User: The target is kynureninase from Peribacillus frigoritolerans: MYNEAGIENLREKSLRLTDYMMYLIDNELSRYGFTIGNPREDKRRGGHIALEHEDAVRINAALKDMGVIPDYRRPNVIRLAPVPLYVSYHDAWVVIHKIKDIMDNKVYEKYENKRGLIA

The starting design is a 66-residue minibinder: PPLGPNEYEVEIVAEDGYWDAHVYDKDGEEVIAFLSIFPDSVSKSEVFQRLKELFEEFGLSLRLLN

The predicted pose of the binder on its target:
Amino acid sequence: MYNEAGIENLREKSLRLTDYMMYLIDNELSRYGFTIGNPREDKRRGGHIALEHEDAVRINAALKDMGVIPDYRRPNVIRLAPVPLYVSYHDAWVVIHKIKDIMDNKVYEKYENKRGLIA
Amino acid sequence: PPLGPNEYEVEIVAEDGYWDAHVYDKDGEEVIAFLSIFPDSVSKSEVFQRLKELFEEFGLSLRLLN
Repeated sequence: MYNEAGIENLREKSLRLTDYMMYLIDNELSRYGFTIGNPREDKRRGGHIALEHEDAVRINAALKDMGVIPDYRRPNVIRLAPVPLYVSYHDAWVVIHKIKDIMDNKVYEKYENKRGLIA
Repeated sequence: PPLGPNEYEVEIVAEDGYWDAHVYDKDGEEVIAFLSIFPDSVSKSEVFQRLKELFEEFGLSLRLLN
């Protein structure tokens, strides 16, 4: 019983962090053509966000050069896993705003568009 | 040996250049999955240590399955 409470608190932190990330994506990134590919409901989603974009491979490459460790999945998905990489709400905020800066400054354009290819 | 009362097992596997971590309870049921959390250039033992520290923050213990 008590050990179930501890694991449930860990899951709750993961759910709240992914909630926050989805909120930030909706408010900061949707204008650049990003969509969220995972279920939004607590009971139906895992511990990561599937961020979708036509230029995901280029955006992922830009993020890696900025020290963020996302997971590119062919052809259009960047997976973001807030726990354990982004253990605070501020960390999640920083990652989303790095993506926003990549789009605002068109940083992604200097990277090759190799959709479905190994980066 | 059987898992302790606040202990979970983690299976850490490499997939597509990244580590996935699957966490199981004492009954063998997967309770959490952390997909693509580290590039495989990070050692498996470092991945485990990071997850262990996270679990300890919540009063839980983690044992490596593999």

What does the site look like?

Model: The structures here are computed, so every binding effect is a prediction rather than a measurement. Binder Val31, Ile32, Phe55, Phe58 and Leu60 cover a target helix running through Ile7, Leu10 and Lys13. Binder Ile37, Phe38, Leu51 and Leu54 meet the target loop around Pro84 and Leu85, while binder Asp16, Tyr18 and Ser36 face a polar patch at target Asp71 and Arg73.

User: Does the variant with Asn6 to Gly, Ser36 to Thr, Ile37 to Gly and Leu54 to Gln lose affinity?

Model: Yes, predicted affinity is lost. Originally, Ser36 hydrogen-bonds to target Asp71 and Arg73, and Ile37 and Leu54 rest against target Pro84. Removing that nonpolar cover may hurt, but the variant cannot be placed reliably.

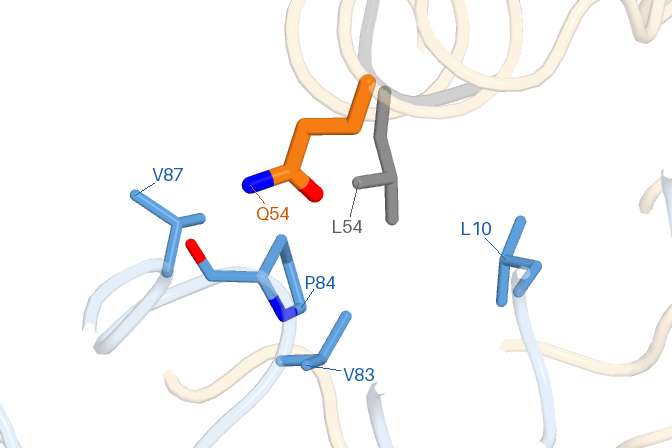
Leu54 to Gln is overlaid on the earlier pose, with the old side chain gray, the new one orange and target Leu10, Val83 and Pro84 blue. The close-ups each come from a single predicted structure, whose polar contacts are dashed; the text follows the consensus of the predictions, so the two can differ.

User: Tell me what Asp16 to Pro, Leu35 to Ile, Leu51 to Tyr and Leu60 to Met do to affinity.

Model: They lower it in the prediction. Asp16 starts with a salt bridge to target Arg73, and the leucines touch target His48, Pro84, Gly6 and Ile7. The new binding geometry is uncertain, and no single mutation can be blamed.

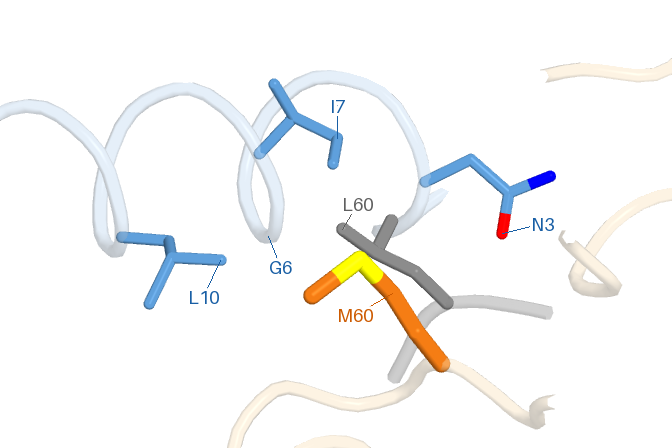
Leu60 to Met is shown beside target Gly6, Ile7 and Leu10.

User: What happens when Leu54 to Ala, Glu57 to Asp, Phe58 to Val and Leu60 to Asp are introduced?

Model: Modelled affinity falls sharply, with no dependable pose. Phe58 normally covers target Asn9, Leu10 and Lys13, and Leu60 covers target Gly6 and Ile7. Smaller side chains and a charge beside Ile7 plausibly spoil this hydrophobic seam.

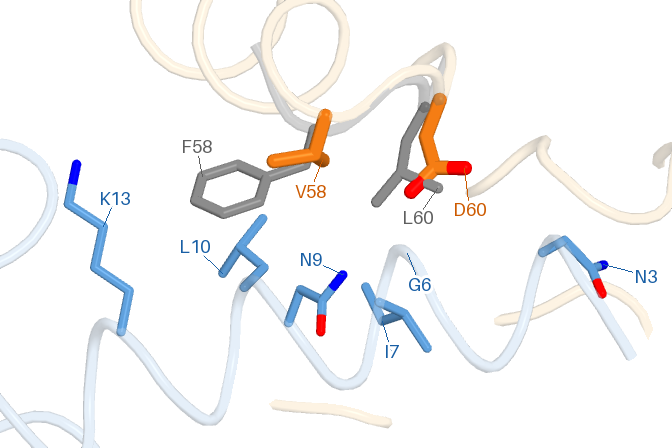
Phe58 to Val and Leu60 to Asp are overlaid on the earlier pose near target Ile7, Leu10 and Lys13.

User: What would you expect from Phe38 to Val?

Model: Expect stronger binding, probably. Position 38 trades target Leu85 for Tyr86. Binder Ile37 also reaches Tyr86, and binder Arg50 now lies against Leu85 and hydrogen-bonds to its backbone. The smaller side chain may let the target loop settle differently, outweighing lost contacts with target Pro84 and Arg73. This variant becomes the reference, the design that further mutations build on and are compared with.

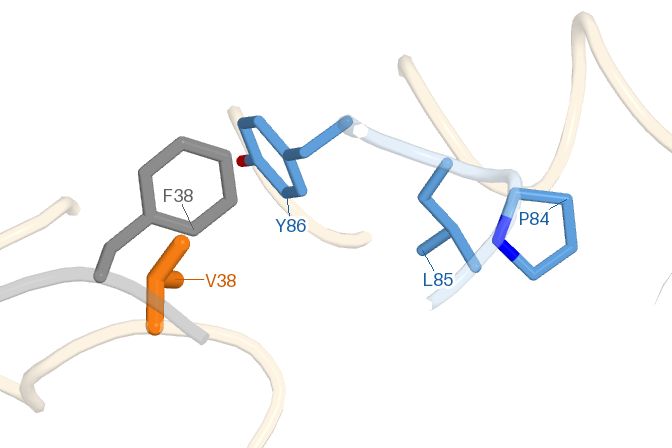
Phe38 to Val is shown with target Pro84, Leu85 and Tyr86.

User: Does the Arg50 to Lys variant lose affinity?

Model: No, predicted affinity is roughly preserved. Lysine still leans on target Leu85 and Tyr86 but lacks the backbone hydrogen bond, suggesting that bond is dispensable. The reference keeps Arg50.

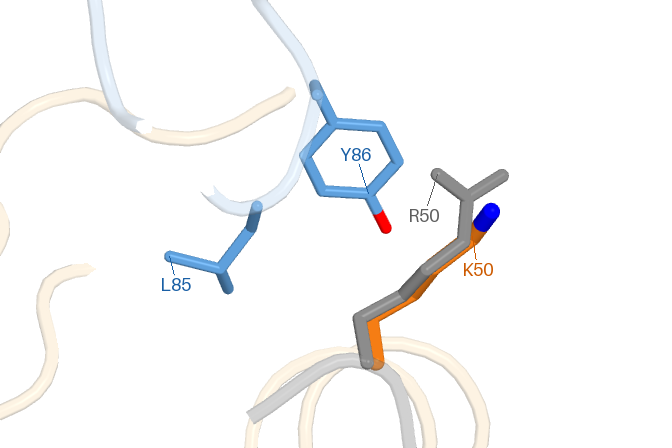
Arg50 to Lys appears beside target Leu85 and Tyr86.

User: Tell me what Asn6 to Leu, Val42 to Trp, Leu54 to Tyr and Phe58 to Asn do to affinity.

Model: They greatly lower computed affinity, leaving no trustworthy complex. In the reference, Leu54 touches target Leu10 and Pro84, and Phe58 covers the target helix. Crowding at 54 or losing the ring at 58 could contribute.

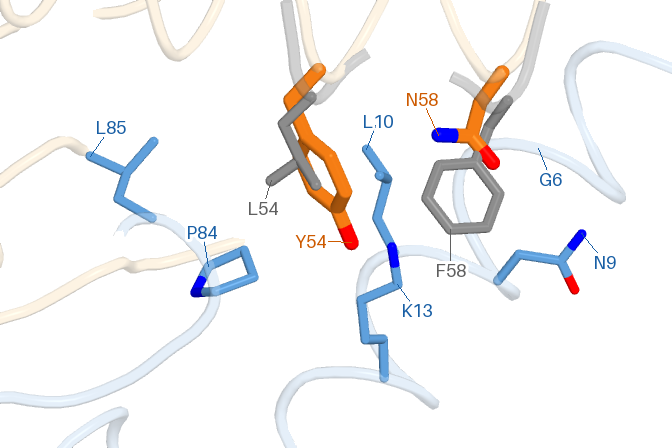
Leu54 to Tyr and Phe58 to Asn are shown near target Leu10, Lys13 and Pro84.

User: What happens when Glu46 to Phe is introduced?

Model: Predicted affinity falls. Glutamate hydrogen-bonds to target Tyr86, whereas phenylalanine touches target Leu85. Binder Ile37 and Val38 lose Tyr86 too, and binder Asp16 loses its salt bridge. New contacts with target Arg73 and Pro84 apparently fail to compensate.

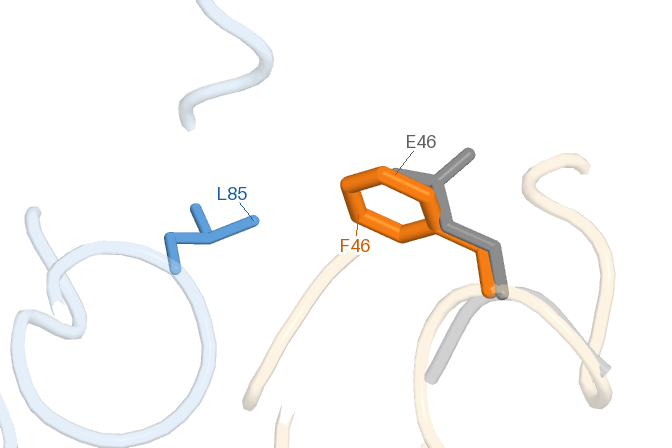
Glu46 to Phe is shown by target Leu85, with the old binder overlaid on the new pose.

User: What would you expect from Glu46 to Met?

Model: Expect weaker binding, likely. Methionine makes no lasting target contact, and binder Arg50 loses its bond to the target Leu85 backbone. Both nonpolar replacements give up the hydrogen bond to target Tyr86, which suggests it matters.

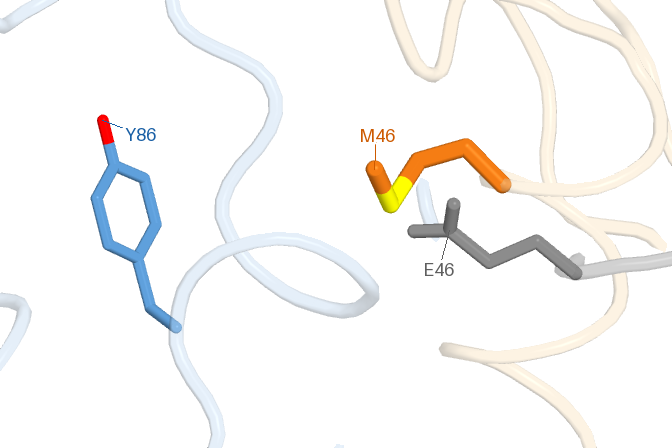
Glu46 to Met appears next to target Tyr86.

User: Does the Phe55 to Asn variant lose affinity?

Model: Yes, much of its predicted affinity is lost, and its placement becomes uncertain. Phe55 sits against target Ile7 and Leu10, greasy side chains that a small polar amide probably covers poorly.

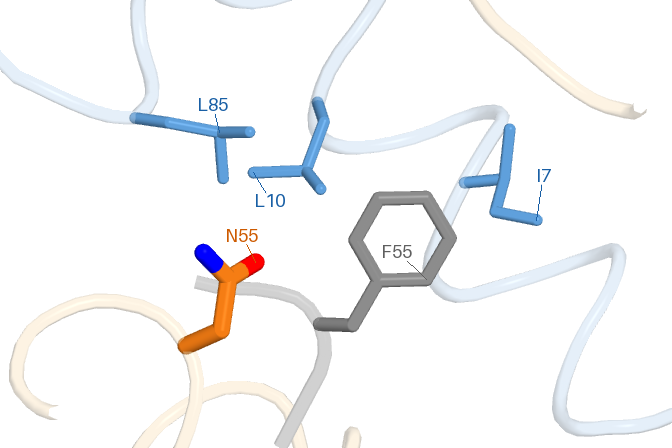
Phe55 to Asn is shown with target Ile7, Leu10 and Leu85.

User: Tell me what Val31 to Asp does to affinity.

Model: It lowers modelled affinity steeply. Val31 touches target Ile7 and hydrogen-bonds through its backbone to target Arg11. Aspartate might seem a partner for arginine, but no convincing pose emerges. Burying a charge or weakening the binder's strand may be the cost.

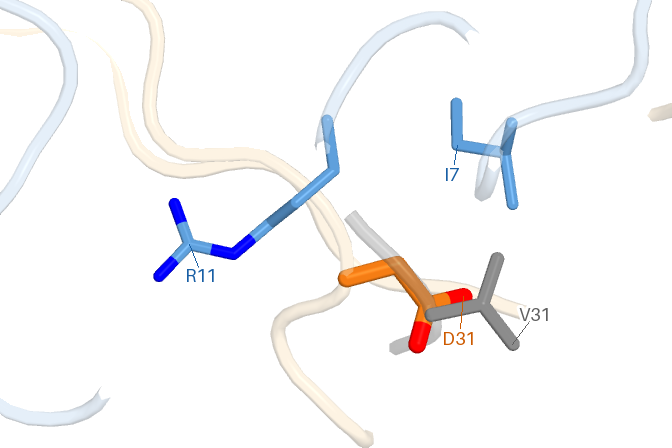
Val31 to Asp is shown beside target Ile7 and Arg11.

User: What happens when Tyr18 to Phe, Ile32 to Leu, Phe48 to Glu and Arg50 to Lys are introduced?

Model: Predicted affinity rises, and all four enter the reference. Phe18 touches target Pro70 as well as Asp71, and Leu32 reaches target Leu10 as well as Arg11, although binder Phe55 loses target Ile7. Position 48 has no steady target contact and Lys50 alone is about neutral, so packing at 18 and 32 is a plausible but unproven cause.

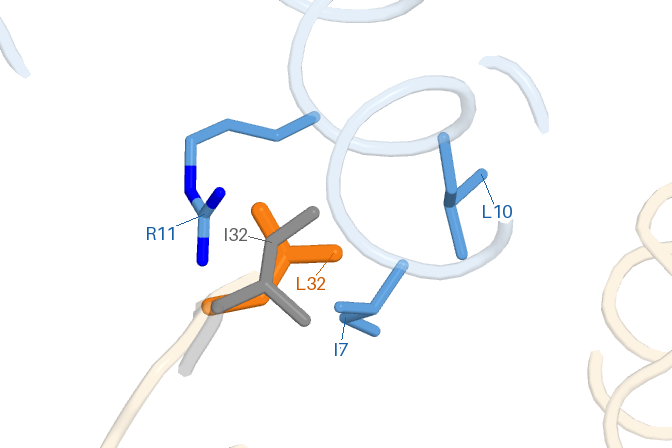
Ile32 to Leu appears with target Ile7, Leu10 and Arg11.

User: What would you expect from Pro1 to Gly, Asp16 to Gly, Asp20 to Asn and Glu56 to Ser?

Model: Expect stronger binding, probably, making this the new reference. Gly16 gives up the salt bridge to target Arg73 and only grazes that patch, while the other three positions make no stable target contact. The contacts do not explain the gain.

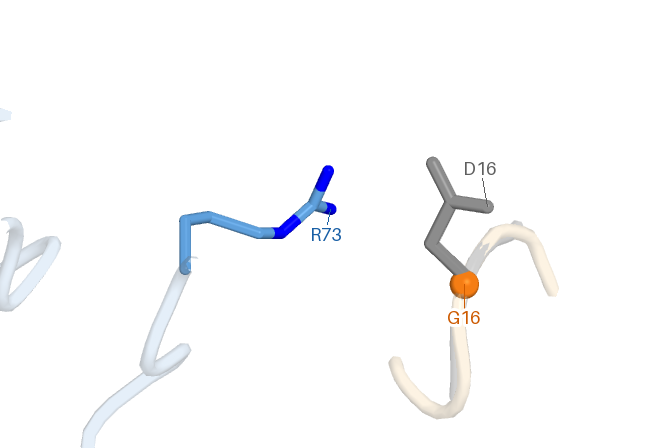
Asp16 to Gly is shown near target Arg73.

User: Does the variant with Glu15 to Asp, Leu35 to Phe, Val38 to Phe and Ser56 to Glu lose affinity?

Model: Yes, the predicted loss is large. Position 35 swaps target Arg45 for Arg44. Phe38 returns from target Tyr86 to Leu85, which binder Phe34 and Ile37 no longer touch. That fits the earlier preference for valine, though the other mutations may share responsibility.

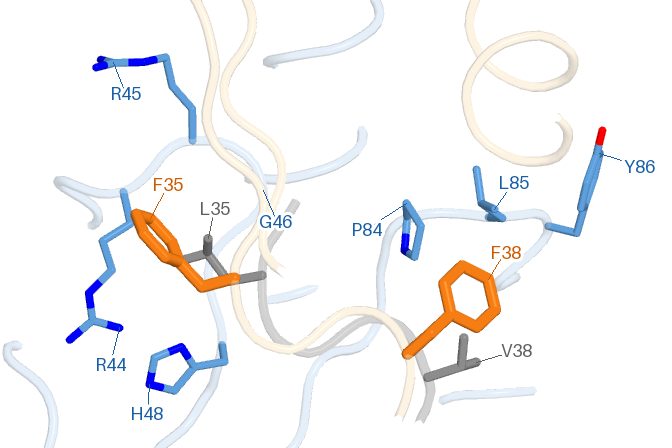
Leu35 to Phe and Val38 to Phe are shown with target Arg44, Arg45, His48, Leu85 and Tyr86.

User: Tell me what Gly1 to Glu, Phe18 to Tyr, Ala33 to Pro and Val38 to Phe do to affinity.

Model: They lower computed affinity severely, and the pose is unresolved. Ala33 shares a backbone hydrogen bond with target Gly46. Proline lacks an amide hydrogen and distorts strands, so it may break that pairing, while the bulk at 38 could add to the damage.

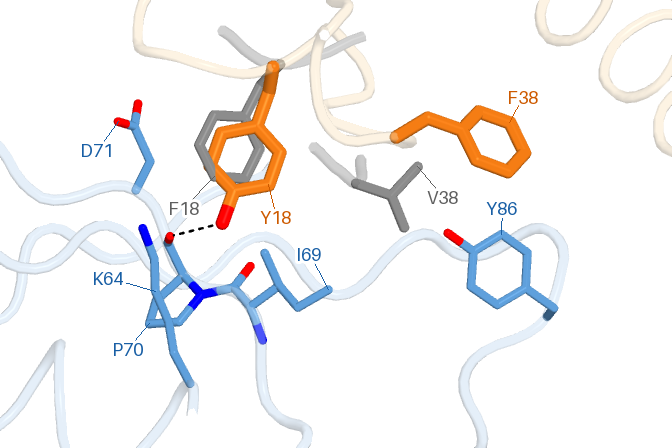
Phe18 to Tyr and Val38 to Phe appear near target Pro70, Asp71 and Tyr86.

User: What happens when Lys50 to Glu is introduced?

Model: Predicted affinity falls sharply. Glu50 keeps target Leu85 but loses Tyr86. Binder Glu46 also loses its hydrogen bond to Tyr86, and binder Phe34 loses Leu85. Positions 46 and 50 lie a helical turn apart, so lysine or arginine may steady Glu46 where another glutamate repels it.

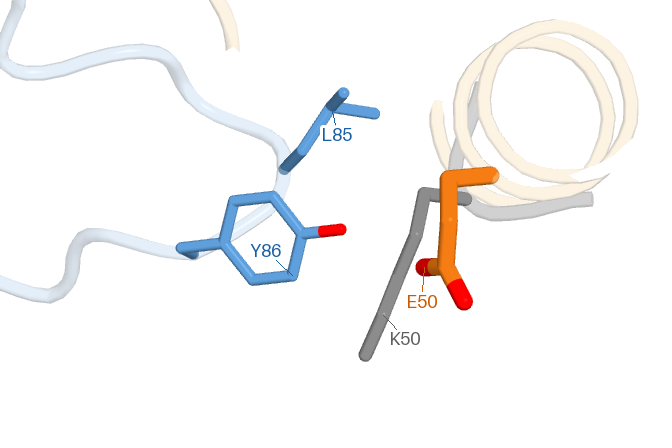
Lys50 to Glu is shown beside target Leu85 and Tyr86.

User: What would you expect from Phe18 to Arg, Val31 to Asp, Val38 to Trp and Lys50 to Val?

Model: Expect much weaker binding, likely, with no reliable arrangement on the target. The replaced residues contact target Pro70, Asp71, Arg11, Leu85 and Tyr86. Asp31 is a suspect because it is damaging alone, but the effects cannot be separated here.

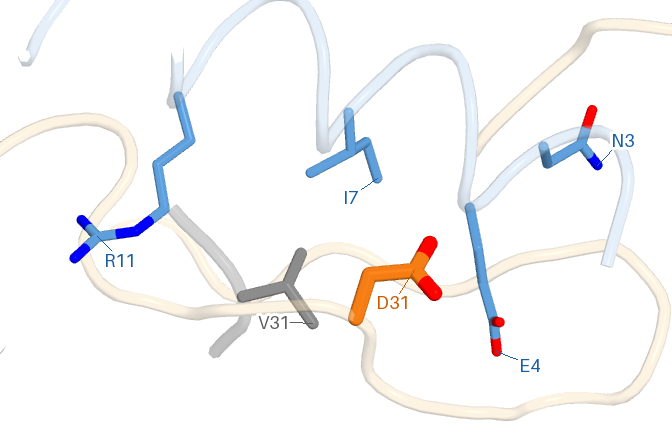
Val31 to Asp is shown among target Asn3, Glu4, Ile7 and Arg11.

User: Which design is best overall?

Model: The current reference is predicted to bind far better than the start, with a confidently modelled interface. It carries Gly1, Gly16, Phe18, Asn20, Leu32, Val38, Glu48, Lys50 and Ser56: GPLGPNEYEVEIVAEGGFWNAHVYDKDGEEVLAFLSIVPDSVSKSEVEQKLKELFSEFGLSLRLLN

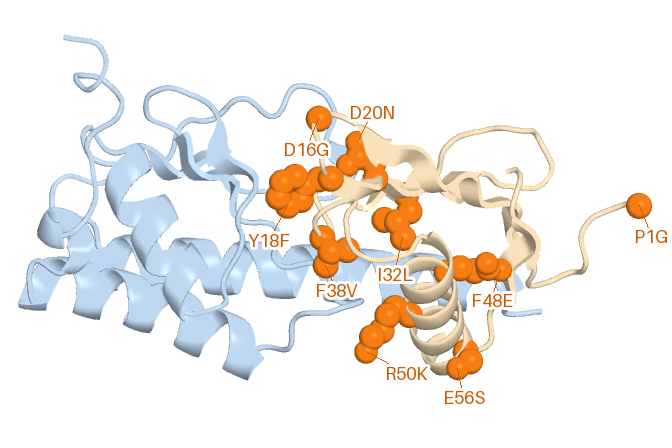
The final complex shows the target in pale blue and the binder in pale orange, with side chains that differ from the start as orange spheres.

User: What does this target want from a binder?

Model: The predictions favor hydrophobic cover over target Ile7 and Leu10, supplied by binder Tyr8, Leu32, Leu54, Phe55, Phe58 and Leu60, with the most direct evidence for Phe55. Binder Val31 and Ala33 add backbone hydrogen bonds to target Arg11 and Gly46.

Along target Val83 to Tyr86, they favor nonpolar binder Phe34 and Ile37, a compact valine at 38, a hydrogen-bonding glutamate at 46 and a long, positive side chain at 50. At target Asp71, the best design uses a ring at 18 and a hydrogen bond from Ser36, and it manages without a salt bridge to target Arg73.

The predictions argue against aspartate at binder position 31, glutamate at 50, nonpolar replacements at 46, a bulky ring at 38 and a small polar residue at 55. Proline at 33 and smaller residues at 58 also look risky, though that evidence comes only from combined mutations.